Scientist: What surface does this nanobody cover on its target, the heat-shock protein Hsp90 from Bacillota?

Colleague: A mostly helical one, where aromatic and small side chains lie alongside a lysine and several acidic residues. Every structure and binding effect here comes from computation rather than measurement.

Scientist: The target sequence, possibly a single domain, is: MAVIDSVKELVAAPSVCPEAKEAGEKYLAAVGTDEQKKAAEMLVTELEEDVLTLDQNIEFFGSPAAAQKFGKEAAEGYLAHFKEAKAAGEKWCDCPACAAGKAVLDHKEEL

The starting nanobody is: EVQLVESGGGVVQPGGSLRLSCAASGFDSIYSILYWYRQAAGIERELIASITYFGYTDYVDSVKGRFTISRDNSENTMYLQMNSLRAEDTGLYYCAKDEVYIKPERGGYYPESYWGQGTLVTVSS

Predicted starting complex, target first:
Amino acid sequence: MAVIDSVKELVAAPSVCPEAKEAGEKYLAAVGTDEQKKAAEMLVTELEEDVLTLDQNIEFFGSPAAAQKFGKEAAEGYLAHFKEAKAAGEKWCDCPACAAGKAVLDHKEEL
Amino acid sequence: EVQLVESGGGVVQPGGSLRLSCAASGFDSIYSILYWYRQAAGIERELIASITYFGYTDYVDSVKGRFTISRDNSENTMYLQMNSLRAEDTGLYYCAKDEVYIKPERGGYYPESYWGQGTLVTVSS
Repeated sequence: MAVIDSVKELVAAPSVCPEAKEAGEKYLAAVGTDEQKKAAEMLVTELEEDVLTLDQNIEFFGSPAAAQKFGKEAAEGYLAHFKEAKAAGEKWCDCPACAAGKAVLDHKEEL
Repeated sequence: EVQLVESGGGVVQPGGSLRLSCAASGFDSIYSILYWYRQAAGIERELIASITYFGYTDYVDSVKGRFTISRDNSENTMYLQMNSLRAEDTGLYYCAKDEVYIKPERGGYYPESYWGQGTLVTVSS
């Protein structure tokens, strides 16, 4: 899959954060222009901050902050979900936005 | 952008029922939390029910057993089924949404909050 297709998937993902969506859109608009390399660098920087590992999710949902914000029962449910994914051998969050962001990062030199 | 639009408000007699809807558009993550608030005249807006993306619910005591919150993630829509309505349930009902952004490099998270315009519920004989 070409990396541009992965950026289009990222931008279209229902769970993509506004910053990553904007960076992806700016990259797509910059393809073929003098701004492409700079837009690619900004997109990579944003995605490296936003693509979460399962360990990062586990740490958050095991914390008091998650219990306060989501409620104790809900936080335990999210925690169990991410622990099951990790036990199955996954490293990164598998939501559509994280999956697409990971695909972009894996091919960042092609940007 | 996230937009929220409530509907289903109206006039009903005590003991009656109403079903409110909140149609959401835009970004919706697995970390999102949806809320119903209500505001009676002269009182601050009050949280009455919440639901997480995966369906964990919470309610204030005054509506437990009478109100049921639900959400349909495929339609990006939330509902409030209100049964056994009482005069004190009269007010403007708002849906609200928090999108929660987890930022581990910054040691936490932050929410972005979004609000609808409200739908009026009047319970009178």

Numbering runs sequentially along each chain, with no antibody scheme. Each mutant is compared with the incumbent, the best design so far.

Consider T52V, in CDR2, where the binder's Thr52 only grazes target Phe70, Ala74 and Tyr78. Does it raise, lower, or preserve binding?

Colleague: Raises it, by prediction, so this mutant becomes the incumbent. Val52 settles against target Ala74 and Tyr78. Trading a hydroxyl for a methyl probably suits this nonpolar spot while adding little bulk.

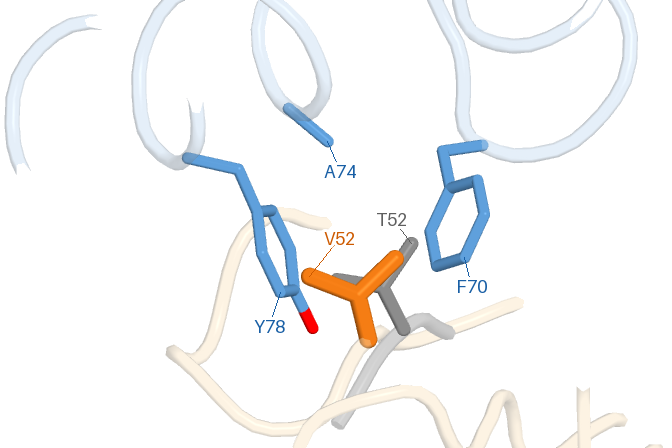
T52V beside target Phe70, Ala74 and Tyr78, with the old side chain gray, the new one orange and target residues blue. In every panel, a dashed line is a polar contact in that particular model; the discussion ignores those that don't recur across predictions.

Scientist: Binder Phe54 rests on target Tyr78, and binder Tyr110 hydrogen-bonds to target Glu19. Choose one label for F54M with Y110H: beneficial, detrimental, or neutral.

Colleague: Neutral, as computed, and the incumbent stays. Met54 in CDR2 reaches target Gly77, Tyr78 and His81, while His110 in CDR3 makes no lasting contact. A gain may offset a loss, or neither swap may matter much.

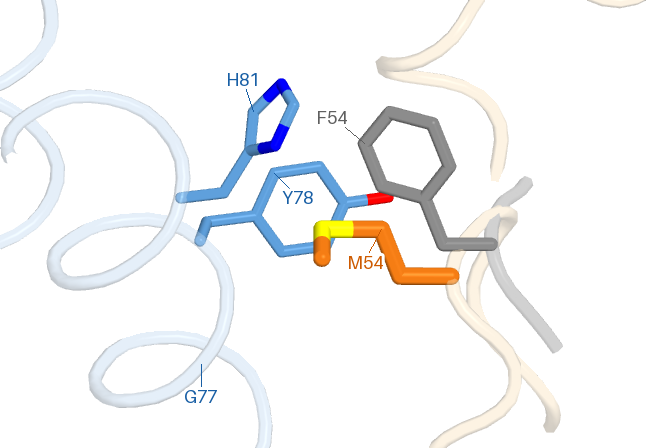
F54M with target Gly77, Tyr78 and His81.

Scientist: I'm thinking about F27Y with V52F. The binder's Phe27, in CDR1, touches target Pro14, and its Val52 meets target Ala74 and Tyr78. Worth it?

Colleague: Probably not; binding is predicted to fall sharply, so neither is kept. The mutant has no reliable placement on the target, which leaves no contacts to interpret, and this pair alone can't tell us which swap is responsible.

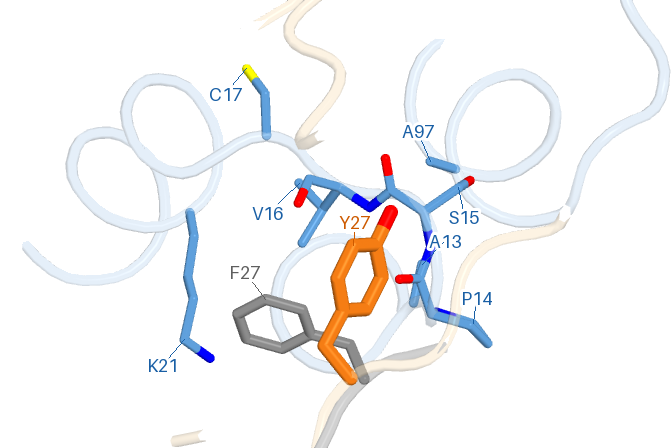
F27Y laid onto the earlier design's pose, near target residues including Pro14, Ser15, Val16 and Cys17.

Scientist: Pro111, in the binder's CDR3, just brushes target Lys69. Does P111E reduce affinity?

Colleague: No, predicted affinity seems steady, and proline stays. Glu111 forms a salt bridge with Lys69, but among other shifts, binder Lys103 loses its bridges to target Glu19 and Glu46. Those changes may cancel.

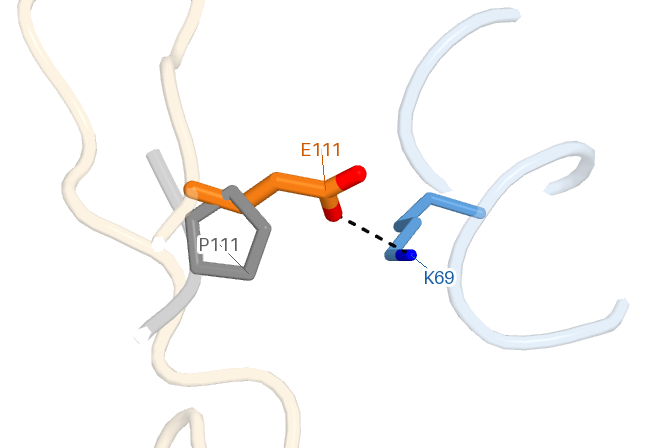
P111E with target Lys69.

Scientist: Asp28, in the binder's CDR1, has no consistent partner on the target. Pick the right word for the D28T mutant's binding: stronger or weaker?

Colleague: Neither; it's modelled as about equal, and the incumbent holds. Thr28 makes a backbone-to-backbone hydrogen bond with target Pro14. That needs no particular side chain, and aspartate makes it too in the starting design.

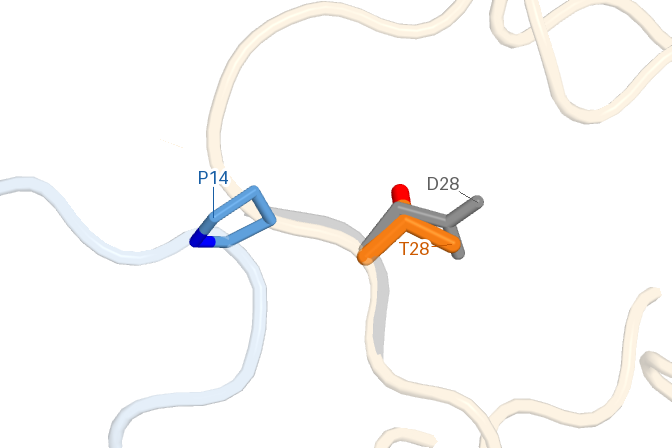
D28T with target Pro14.

Scientist: Take V52F alone, replacing the binder valine that lies against target Ala74 and Tyr78. Indicate whether it raises, lowers, or preserves binding.

Colleague: Lowers it greatly, in the prediction, so valine stays. Again no trustworthy bound arrangement emerges. The ring is probably too large for the space, and this swap could by itself account for the drop seen alongside F27Y.

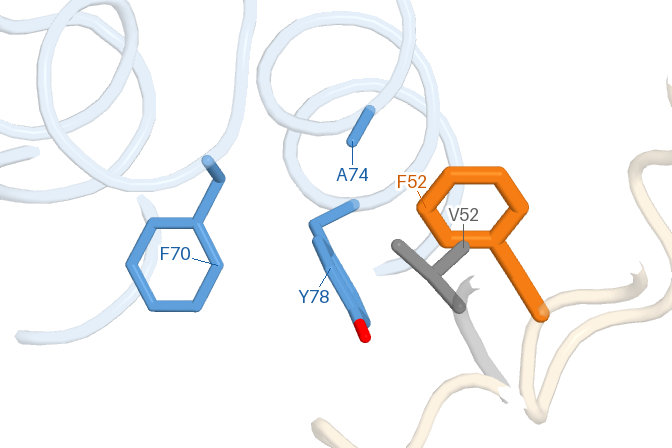
V52F with target Phe70, Ala74 and Tyr78.

Scientist: Consider F27I, where the binder's phenylalanine leans on target Pro14. What does it do to binding?

Colleague: Preserves it, as modelled, with no change of incumbent. Ile27 touches the same proline, suggesting that this contact doesn't need an aromatic ring.

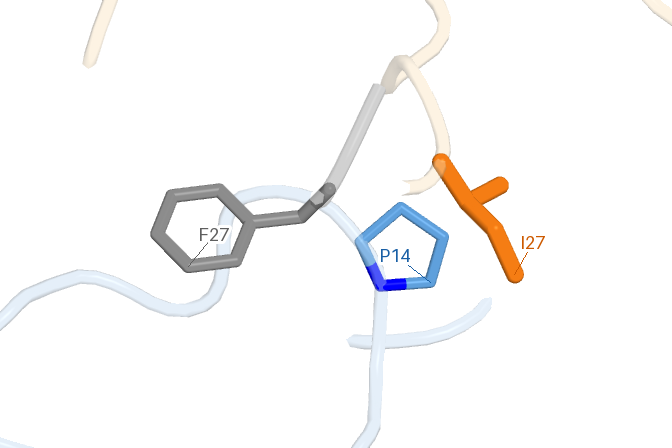
F27I with target Pro14, the old binder laid onto the new pose.

Scientist: Binder Phe54 contacts target Tyr78, while Asp98 in CDR3 lies against target Lys69 and salt-bridges to it. Is F54Y with D98S beneficial, detrimental, or neutral?

Colleague: Detrimental, by prediction, and both are dropped. Tyr54 keeps the Tyr78 contact and adds a hydrogen bond to target His81, but Ser98 hardly reaches Lys69. Binder Tyr56 and Pro104 also lose touch with target Glu73 and Gln56, respectively. The missing salt bridge is a plausible cause, though neither swap is tested alone.

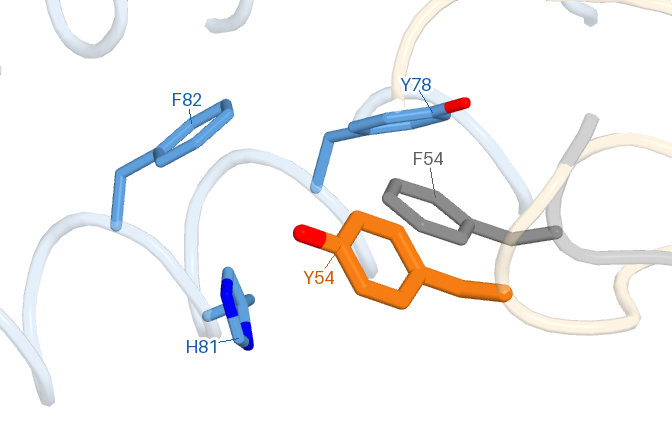
F54Y with target Tyr78, His81 and Phe82.

Scientist: How about Y109F? The binder's Tyr109, in CDR3, sits against target Phe60, Ala65 and Lys69. Worth it?

Colleague: Not for binding; no change is expected, so it isn't adopted. Phe109 keeps the same neighbours, which suggests the ring does the work there.

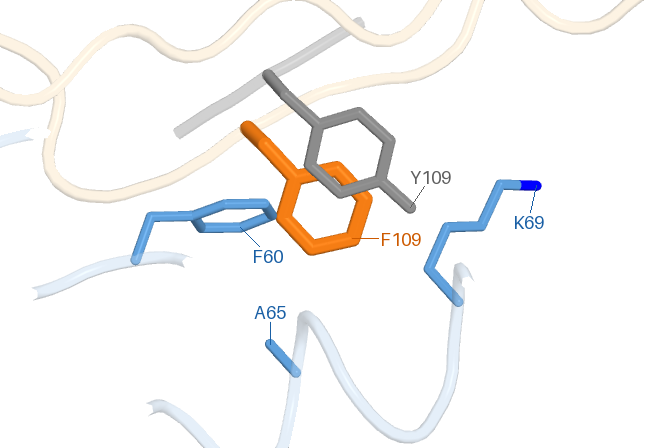
Y109F with target Phe60, Ala65 and Lys69.

Scientist: Tyr31, in the binder's CDR1, hydrogen-bonds to target Asn57 and touches target Phe61. Does Y31F reduce affinity?

Colleague: No, predicted affinity increases, and Y31F joins T52V in the incumbent. Phe31 gives up the hydrogen bond and nestles among target Phe61, Phe82, Cys93 and Cys95. Without the hydroxyl, the ring probably fits this hydrophobic pocket better and avoids the cost of burying a polar group.

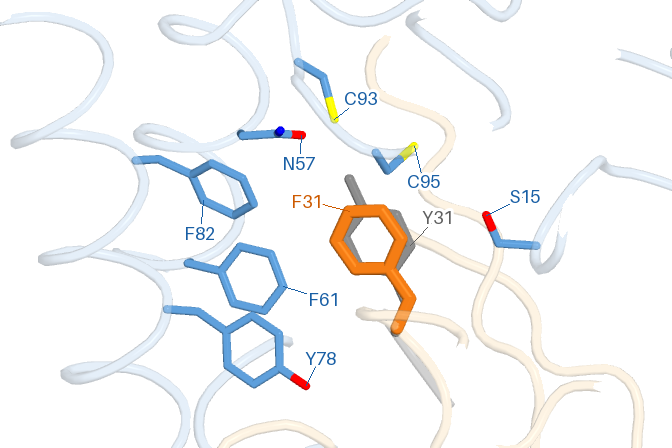
Y31F with target residues including Asn57, Phe61, Phe82, Cys93 and Cys95.

Scientist: In this new incumbent, binder Tyr109 still meets target Phe60, Ala65 and Lys69. With Y109F now, is binding stronger or weaker?

Colleague: Neither; it's computed to be about equal, and tyrosine stays. Phe109 holds those same contacts, so the hydroxyl looks dispensable in this background too.

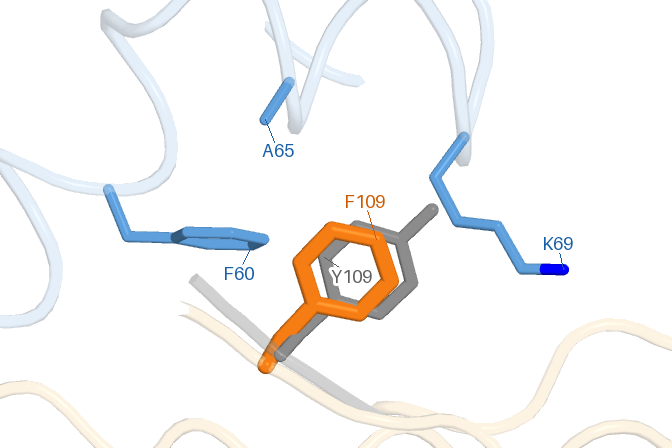
Y109F beside target Phe60, Ala65 and Lys69.

Scientist: Back to binder Val52, against target Ala74 and Tyr78. Indicate whether V52Y raises, lowers, or preserves binding.

Colleague: Lowers it, by a large predicted margin, so valine remains. Tyr52 touches target Phe70 and Ala74 and hydrogen-bonds to the Phe70 backbone, but loses Tyr78. Binder Asp98 and Val100 also fit less closely against target Lys69. As with phenylalanine, the likely trouble is bulk, which a new hydrogen bond doesn't make up for.

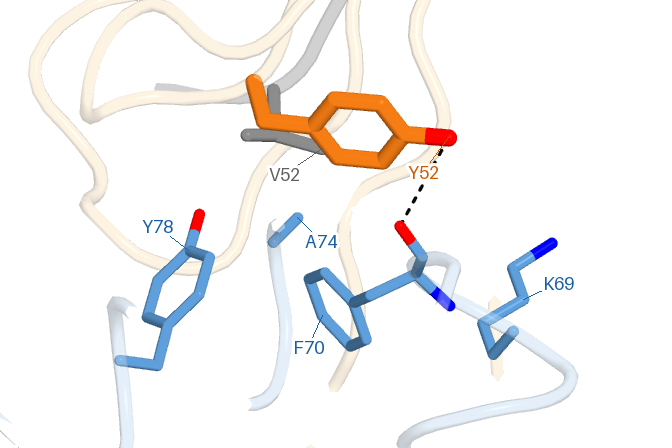
V52Y with target Lys69, Phe70, Ala74 and Tyr78.

Scientist: Consider E105N with P111D, both in CDR3. Binder Glu105 skims target Gln56, and binder Pro111 skims target Lys69. Do they raise, lower, or preserve binding?

Colleague: They're predicted to raise it, and both enter the incumbent. Asp111 salt-bridges to Lys69, Asn105 lightly touches target Glu49, and binder Phe31 loses contact with target Cys95. The bridge may help, as may removing a negative charge near Glu49. But Glu111 makes that bridge too without a gain, so neither swap can take the credit alone.

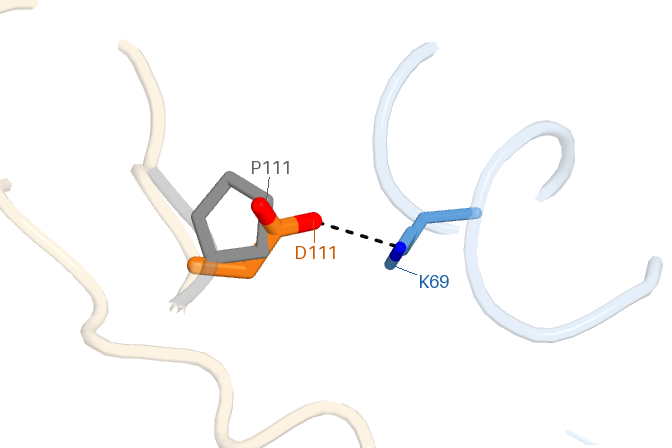
P111D with target Lys69.

Scientist: Binder Phe31 now lies among target Leu52, Phe61 and Phe82, and binder Asn105 grazes target Glu49. Choose a label for F31Y with N105E: beneficial, detrimental, or neutral.

Colleague: Detrimental, as modelled, so the incumbent stands. Tyr31 regains its hydrogen bond to target Asn57 and keeps Phe61, but loses Leu52 and Phe82. Glu105 finds no stable partner. That fits the earlier preference for Phe31, though the share due to position 105 is unresolved.

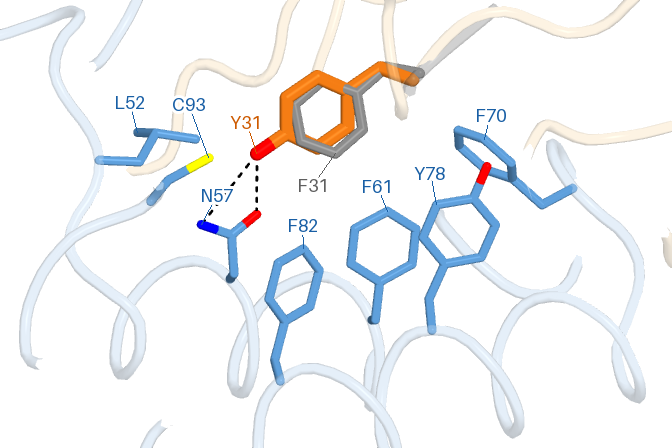
F31Y with target residues including Leu52, Asn57, Phe61 and Phe82.

Scientist: I'm thinking about S32V with I33Y, in CDR1. Binder Ser32 scarcely reaches target Tyr78, and binder Ile33 rests on target Lys69 and Phe70. Worth it?

Colleague: Not for binding; no change is expected, and neither is carried forward. Val32 only brushes target Phe70 and Tyr78, while Tyr33 keeps Phe70 but not Lys69. Binder Tyr53 also loses a backbone hydrogen bond to Tyr78. The added bulk seems to buy no closer fit.

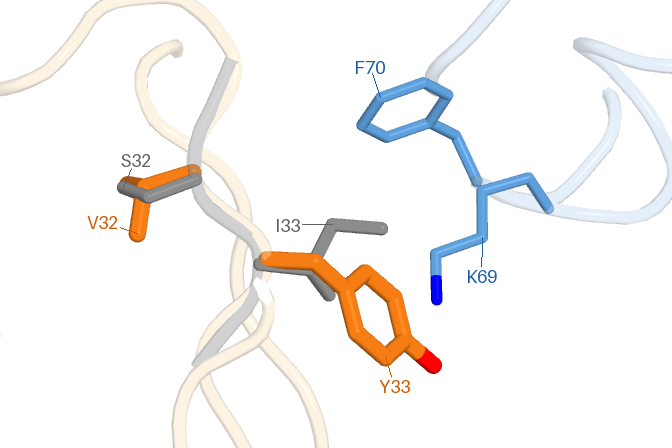
I33Y and S32V with target Lys69 and Phe70.

Scientist: Tyr56, in the binder's CDR2, covers target Glu73, Ala74 and Gly77, and binder Tyr109 contacts target Phe60 and Lys69. Does Y56F with Y109F reduce affinity?

Colleague: No, computed affinity seems steady, and the incumbent is unchanged. Both rings keep their partners, with Phe109 also touching target Ala65. Neither hydroxyl appears to contribute much.

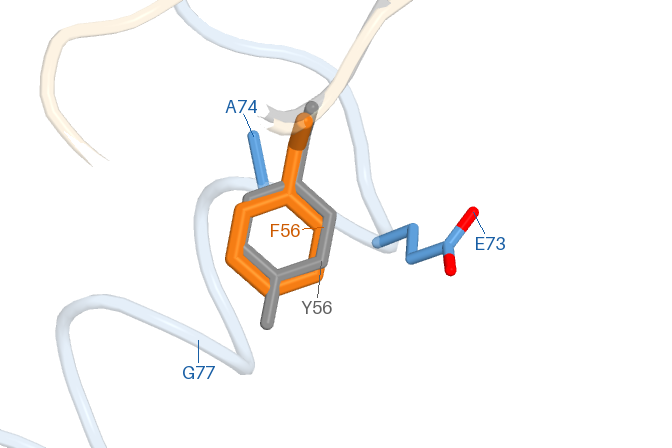
Y56F with target Glu73, Ala74 and Gly77.

Scientist: Which design comes out best overall?

Colleague: The one carrying Y31F, T52V, E105N and P111D. It is predicted to bind far better than the starting nanobody, with moderate confidence in the modelled interface. Its sequence is: EVQLVESGGGVVQPGGSLRLSCAASGFDSIFSILYWYRQAAGIERELIASIVYFGYTDYVDSVKGRFTISRDNSENTMYLQMNSLRAEDTGLYYCAKDEVYIKPNRGGYYDESYWGQGTLVTVSS

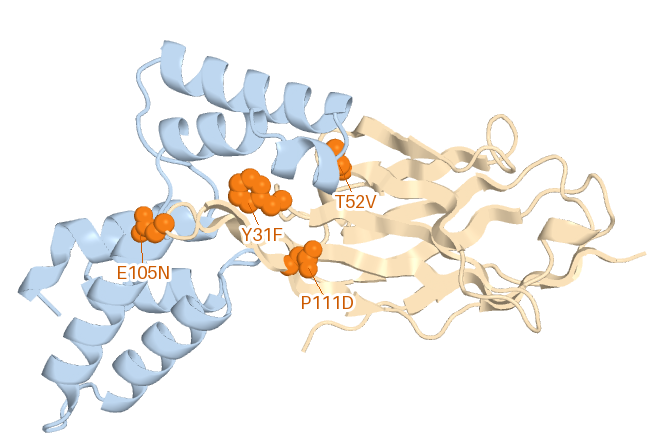
The whole final complex, with the target pale blue, the binder pale orange and the side chains that differ from the start as orange spheres.

Scientist: So what does this target want from a binder?

Colleague: The predictions favor nonpolar side chains of the right size. On the binder, that means phenylalanine at 31, facing target Leu52, Phe61 and Phe82, and a compact valine at 52, against target Ala74 and Tyr78. Binder Ile33, Val100 and Ile102 extend the hydrophobic contact, as do Phe54, Tyr56 and Tyr109, with phenylalanine serving about equally at 56 and 109.

Around that core, they favor complementary charge. Binder Asp98 and Asp111 pair with target Lys69, and binder Lys103 with target Glu19 and Asp50. The best design also has a neutral Asn105 near target Glu49, though the separate value of each is uncertain.

They argue most strongly against an aromatic ring at binder position 52. They also counsel against restoring the hydroxyl at 31 and, more tentatively, against removing the acid at 98. Here an added hydrogen bond seems a poor substitute for a snug nonpolar fit.